Student: A lone tryptophan sits in a helix at the binding site of this target, an ArsR family transcriptional regulator from Thermoprotei. Its sequence is: MIPREVLDYVEKHTRSPAVREQLLAVLRRIASGDCVTWADVRSTSLKQHFQALRRSGLLVAVIRSGRRACLELATQHS

The starting design is an 88-residue minibinder: SATEKTLKFLKERSKDPFYKDLYIEALDFVKEIKKVAKKSKKQALIILQNHKEQVLDNINLVEKTPAGKEIKKLHLEFIKEAKEFILN

The two are predicted to dock like this:
């Protein structure tokens, strides 16, 4: 489940439907528990959005099994 | 150079998925700033700042290990060298 604050960011800060759909697709993967890393986010525009979410405290990096630094939604981190 | 040292350090440890991801990200970063700096120093500096912060977040997850302490030092010099490249 993508938090409302993250959905609000997407609605406000993406102008291109293609970029918005790409960002939502990756956010849904993260919300489902998939391990997505900075190396997996190859698009410069997606990286900038994810960095903005990280600066806002909505996204965090956590080492999980498999020794990867997974990007997670802050409400899922425990 | 700081770039060569950083890439070598990461490549030597790339059997570890954590360091493999850092290595991939460093290679992509070097390619991207070389391309972008020719067109816009402003955009290259934005990419540099984002890379600096993204990698530090990951390095801080392992900062208490000897390898983590070493890559943290290397990263700071790597970013400094990349900034000098963009500005020159």
């Amino acid at each position: 489940m993508i938090p409302r604050e993250v959905l609000d960011y997407v609605e406000k800060h993406t102008r291109s439907p293609a970029v918005r759909e790409q960002l939502l697709a990756v956010l849904r993967r993260i919300a489902s528990g998939d391990c997505v890393t900075w190396a997996d986010v190859r698009s410069t525009s997606l990286k900038q959005h994810f960095q903005a979410l990280r600066r806002s405290g909505l996204l965090v990096a956590v080492i999980r099994s498999g020794r990867r630094a997974c990007l997670e939604l802050a409400t899922q981190h425990s | 150079s700081a770039t060569e040292k950083t890439l070598k350090f990461l490549k030597e440890r790339s059997k570890d998925p954590f360091y493999k991801d850092l290595y991939i990200e460093a290679l992509d970063f070097v390619k991207e700033i070389k391309k972008v700096a020719k067109k816009s120093k402003k955009q290259a500096l934005i990419i540099l700042q984002n890379h600096k912060e993204q990698v530090l977040d990951n390095i801080n997850l392992v900062e208490k290990t000897p390898a983590g302490k070493e890559i943290k030092k290397l990263h700071l010099e790597f970013i400094k060298e990349a900034k000098e490249f963009i500005l020159n």

What surrounds that tryptophan?

Tutor: The target's W38 and its neighbour A39 offer nonpolar surface amid many basic residues: R42, K47, R54, R55, R67 and R68. The binder meets this face mainly with helices 2 and 3. All the structures and binding outcomes here come from a predictive model, not from measurement. Each mutant is compared with the incumbent, the best design up to that point.

Student: What does E25M do in the binder's helix 2?

Tutor: It scores far above the starting design and becomes the incumbent. E25 forms a salt bridge with the target's K47, whereas M25 packs against W38 and A39. K47 finds a new partner in the binder's D28, and both I24 and D28 settle against the target's R42, although the binder's P17 and F18 give up contacts around I63 and R67. The likely gain is that methionine covers nonpolar surface while another acid takes over the lysine.

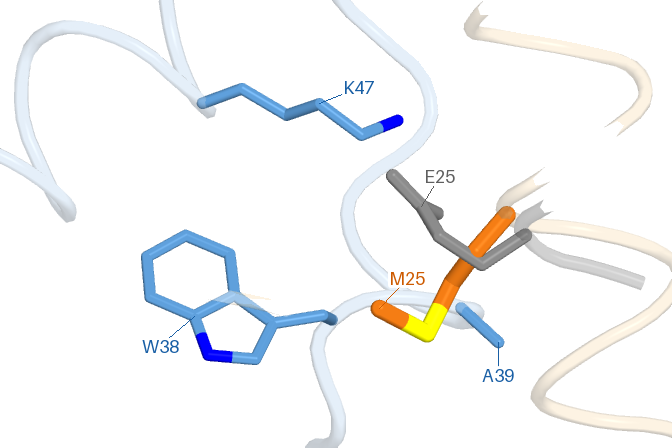
E25M near the target's W38, A39 and K47, with the old side chain gray, the new one orange and target residues blue. Only one of the repeated predictions is pictured each time, with dashes for its possible hydrogen bonds; some don't hold up in repeat predictions, and the text doesn't count them.

Student: And D21Y, a turn earlier in that helix?

Tutor: That mutant is far inferior by the score. D21 lies against the target's A39 and pairs with R68; with tyrosine, the model cannot place the binder reliably. Losing the charge, adding a bulky ring, or both could be responsible.

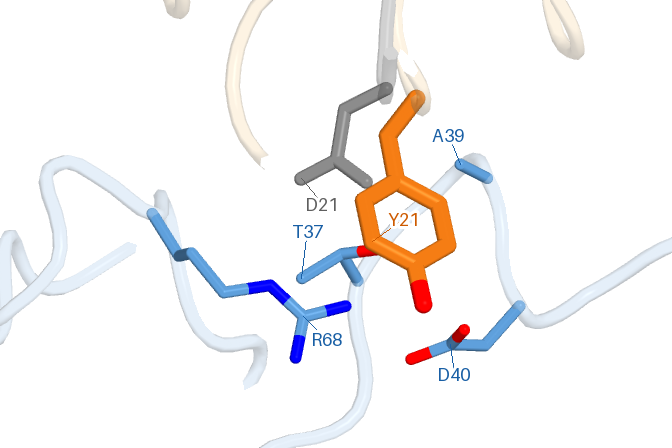
D21Y laid onto the earlier design's pose, with the target's T37, A39, D40 and R68.

Student: How does Q54M, in the binder's helix 3, fare?

Tutor: It is a poorer predicted binder than the incumbent. Q54 rests on the target's W38 and hydrogen bonds to Q51. Methionine keeps the W38 contact and reaches K47, but loses the hydrogen bond. Elsewhere the binder's F18 and I47 gain contacts, while D28 loses its bridge to K47. Extra nonpolar contact apparently does not make up for the polar pairings.

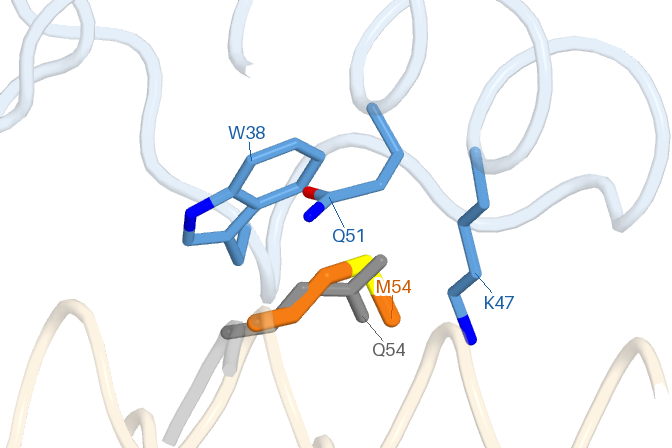
Q54M with the target's W38, K47 and Q51.

Student: What about E53F next door?

Tutor: It falls far below the incumbent in score. E53 hydrogen bonds to the target's Q51 and forms a salt bridge with R55. Phenylalanine can do neither, which may be why no dependable complex emerges.

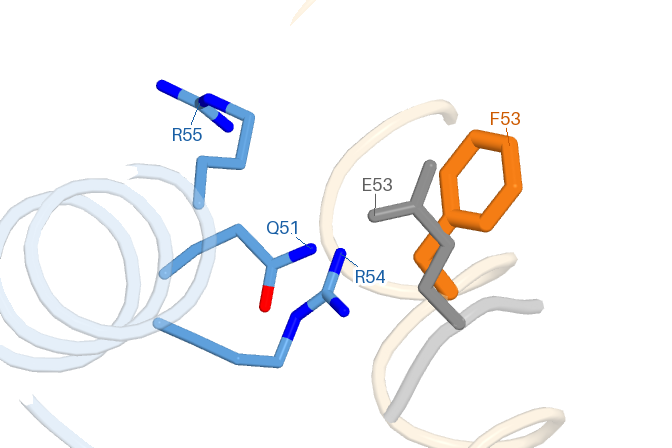
E53F with the target's Q51, R54 and R55.

Student: How does D21P compare?

Tutor: It is a much poorer predicted binder, with no trustworthy placement on the target. Proline can disturb a helix, but it also shares with tyrosine the loss of the charge that pairs with the target's R68. That missing salt bridge is the simplest explanation covering both.

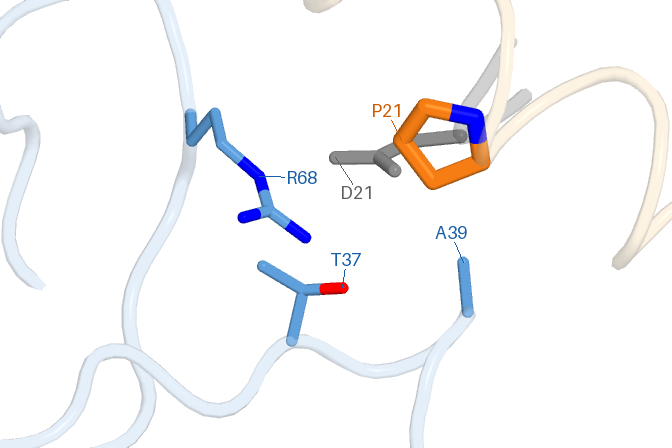
D21P laid onto the earlier design's pose, with the target's T37, A39 and R68.

Student: What happens with D57N in helix 3?

Tutor: The mutant scores far below the incumbent. D57 hydrogen bonds to the target's W38, bridges to R54 and touches A61. Asparagine is nearly the same size and can still accept a hydrogen bond, yet the binding mode becomes uncertain. This points to the negative charge as the important feature.

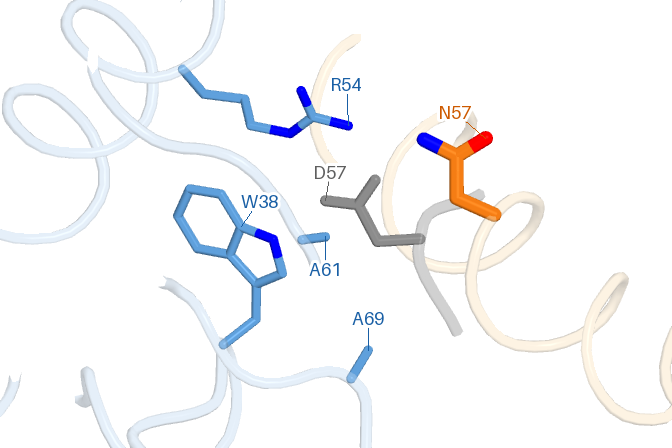
D57N laid onto the earlier design's pose, with the target's W38, R54, A61 and A69.

Student: And D28L in helix 2?

Tutor: By the score it is greatly inferior. D28 lies against the target's R42 and forms salt bridges with both R42 and K47. With leucine the model finds no convincing arrangement, plausibly because a hydrocarbon side chain leaves those positive charges without their partner.

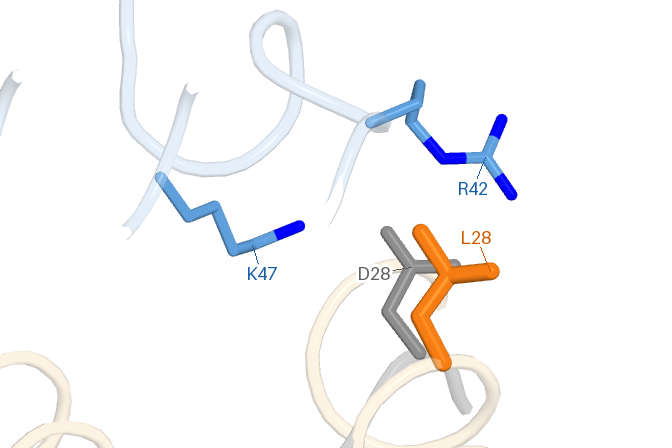
D28L laid onto the earlier design's pose, with the target's R42 and K47.

Student: Where does E32N land, a turn further along?

Tutor: Far below the incumbent in score. E32 rests against the target's T44 and hydrogen bonds to it, while the mutant has no reliable docked position. Asparagine is shorter and neutral, so it may lack the reach or the charge that suits this spot.

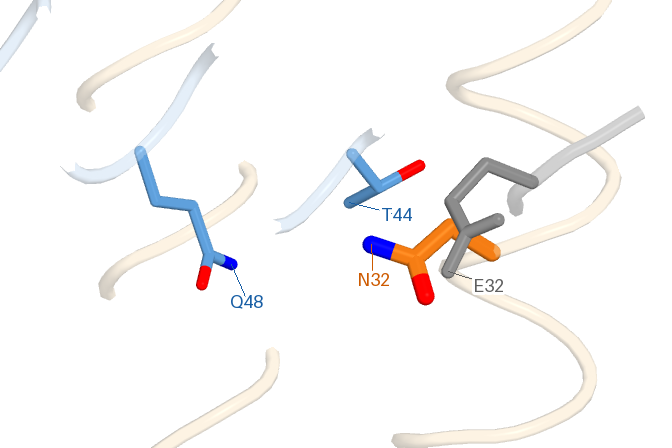
E32N with the target's T44 and Q48.

Student: What does A67E do in the binder's helix 4?

Tutor: It is a better predicted binder, and E25M+A67E becomes the incumbent. The alanine has no consistent contact with the target. Glutamate forms a salt bridge with the target's R67, which happens to share its number. A longer, acidic side chain seems to add an attraction without sacrificing one.

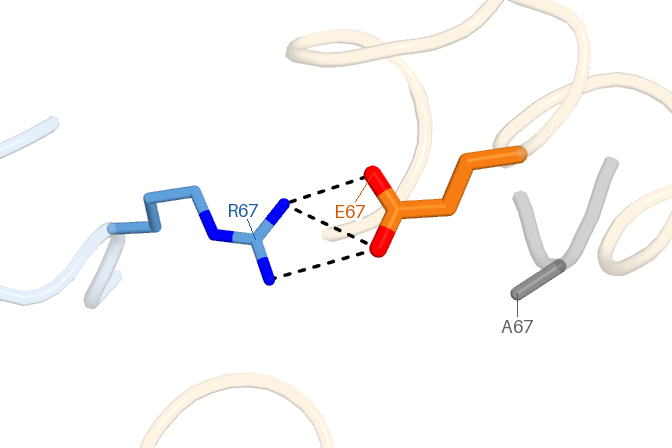
A67E beside the target's R67, with the old binder laid onto the new pose.

Student: How about Y19L in helix 2?

Tutor: It scores far below the new incumbent, and its placement is unreliable. Y19 only grazes the target's R67, so the contacts do not explain the drop. The ring might support the binder's own fold, but that is a guess.

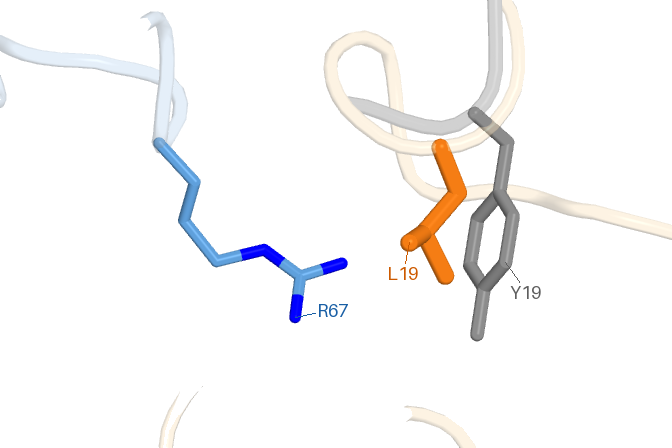
Y19L laid onto the earlier design's pose, with the target's R67.

Student: And I47N in the binder's helix 3?

Tutor: That one is inferior by the score. I47 brushes the target's T44 and Q48, while asparagine brushes only Q48. The binder's P17, D28 and E32 also lose their packing against R68, R42 and T44, respectively. Isoleucine may help seat its surroundings despite making little direct contact.

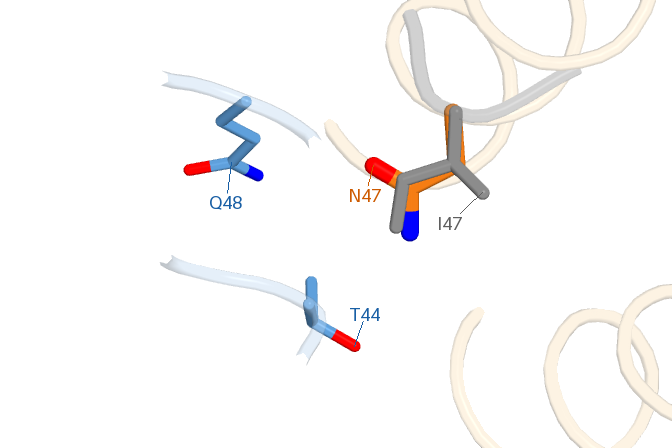
I47N with the target's T44 and Q48.

Student: What comes of E32K?

Tutor: A far poorer predicted binder. The model has no settled position for it, so the glutamate's hold on the target's T44 has no clear replacement. Lysine is long, so reach alone is evidently not enough. Both lysine and asparagine remove the carboxylate, suggesting that an acidic hydrogen bond acceptor is what suits T44.

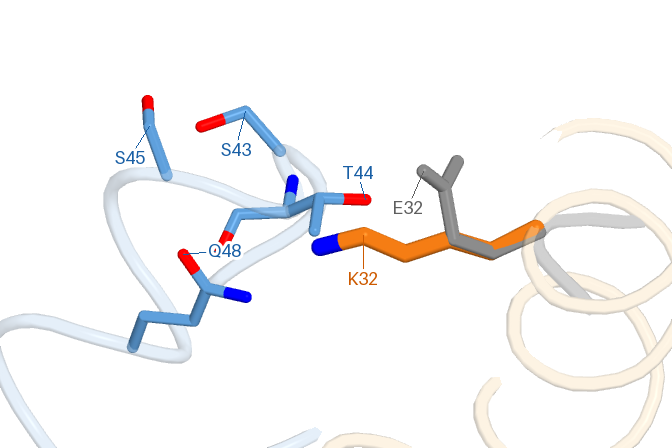
E32K laid onto the earlier design's pose, with the target's S43, T44, S45 and Q48.

Student: How does Q54W do?

Tutor: It scores well below the incumbent, a large drop. The new ring packs against the target's W38 and Q51, but glutamine's hydrogen bond to Q51 is gone. The binder's D57 also loses its hydrogen bond to W38, and P17 and I24 lose packing, although F18 gains contacts with I63 and R67. As with methionine, keeping contact with W38 seems insufficient, and the larger ring may unsettle its neighbours.

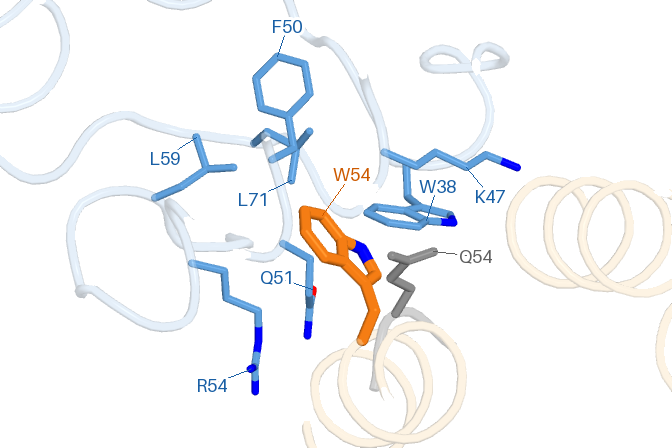
Q54W with the target's W38, K47, F50, Q51, R54, L59 and L71.

Student: And M25K, back in helix 2?

Tutor: The score makes it far inferior. M25 covers the target's W38 and A39, whereas the lysine mutant cannot be placed with confidence. Both glutamate and lysine score far below methionine, which suggests this patch prefers a nonpolar side chain. A positive charge near the target's K47 could add repulsion.

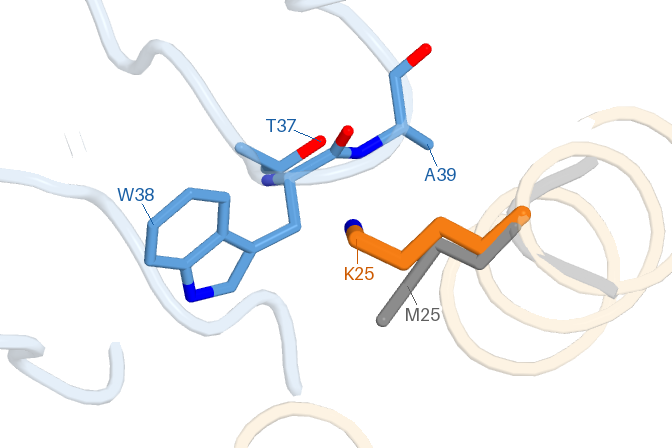
M25K laid onto the earlier design's pose, with the target's T37, W38 and A39.

Student: What about Q54N?

Tutor: It too is a much poorer predicted binder. Like glutamine, asparagine packs on the target's W38 and hydrogen bonds to Q51, so its own contacts do not explain the result. However, the binder's E53 loses its hydrogen bond to Q51, and P17 leaves R68. Taken with methionine and tryptophan, this suggests that the position needs both glutamine's amide and its length.

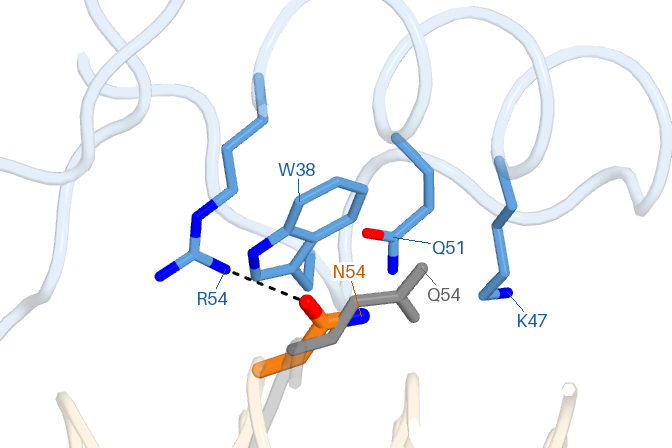
Q54N with the target's W38, K47, Q51 and R54.

Student: And N58T in helix 3?

Tutor: It scores below the incumbent. Both side chains pack against the target's A69, so the visible differences lie elsewhere. The binder's F18 gains contacts with I63 and R67, and D21 gains a hydrogen bond to T37. Against that, D28 loses its bridge to K47, D57 its hydrogen bond to W38, and P17 its contact with R68. Threonine's branching near the backbone may shift the fit unfavorably.

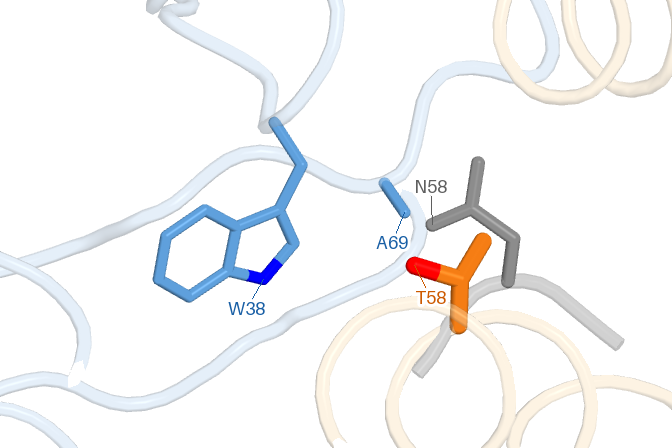
N58T with the target's W38 and A69.

Student: Which design comes out best overall?

Tutor: E25M+A67E, which scores far above the start and has a confidently predicted interface. Its sequence is: SATEKTLKFLKERSKDPFYKDLYIMALDFVKEIKKVAKKSKKQALIILQNHKEQVLDNINLVEKTPEGKEIKKLHLEFIKEAKEFILN

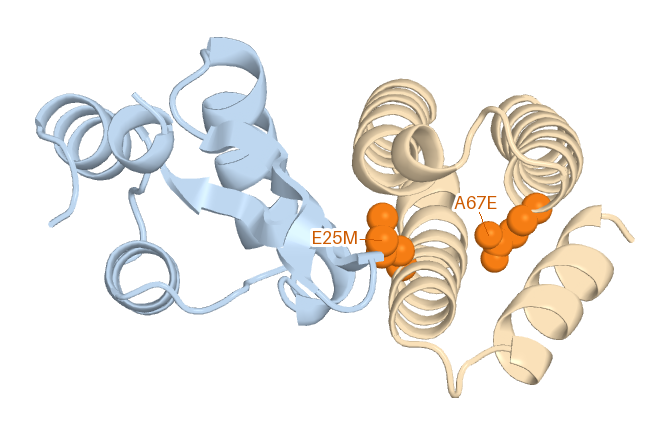
The whole final complex, with the target pale blue, the binder pale orange and the side chains changed by E25M+A67E as orange spheres.

Student: So what does this target want from a binder?

Tutor: The predictions favor a nonpolar contact surrounded by well-placed acids. At binder position 25, they favor methionine over the target's W38 and A39. Around it, the binder's D21 pairs with R68, D28 with R42 and K47, E53 with R55, D57 with R54 and W38, and E32 with T44. E67 joins the binder's D16 at the target's R67. Position 54 does best as glutamine, lying on W38 while hydrogen bonding to Q51.

The predictions disfavor removing the acid at binder positions 21, 28, 32, 53 or 57, putting a charge at 25, or making 54 shorter, bulkier or nonpolar. They also favor keeping the binder's Y19, I47 and N58, whose modest contacts understate their modelled importance.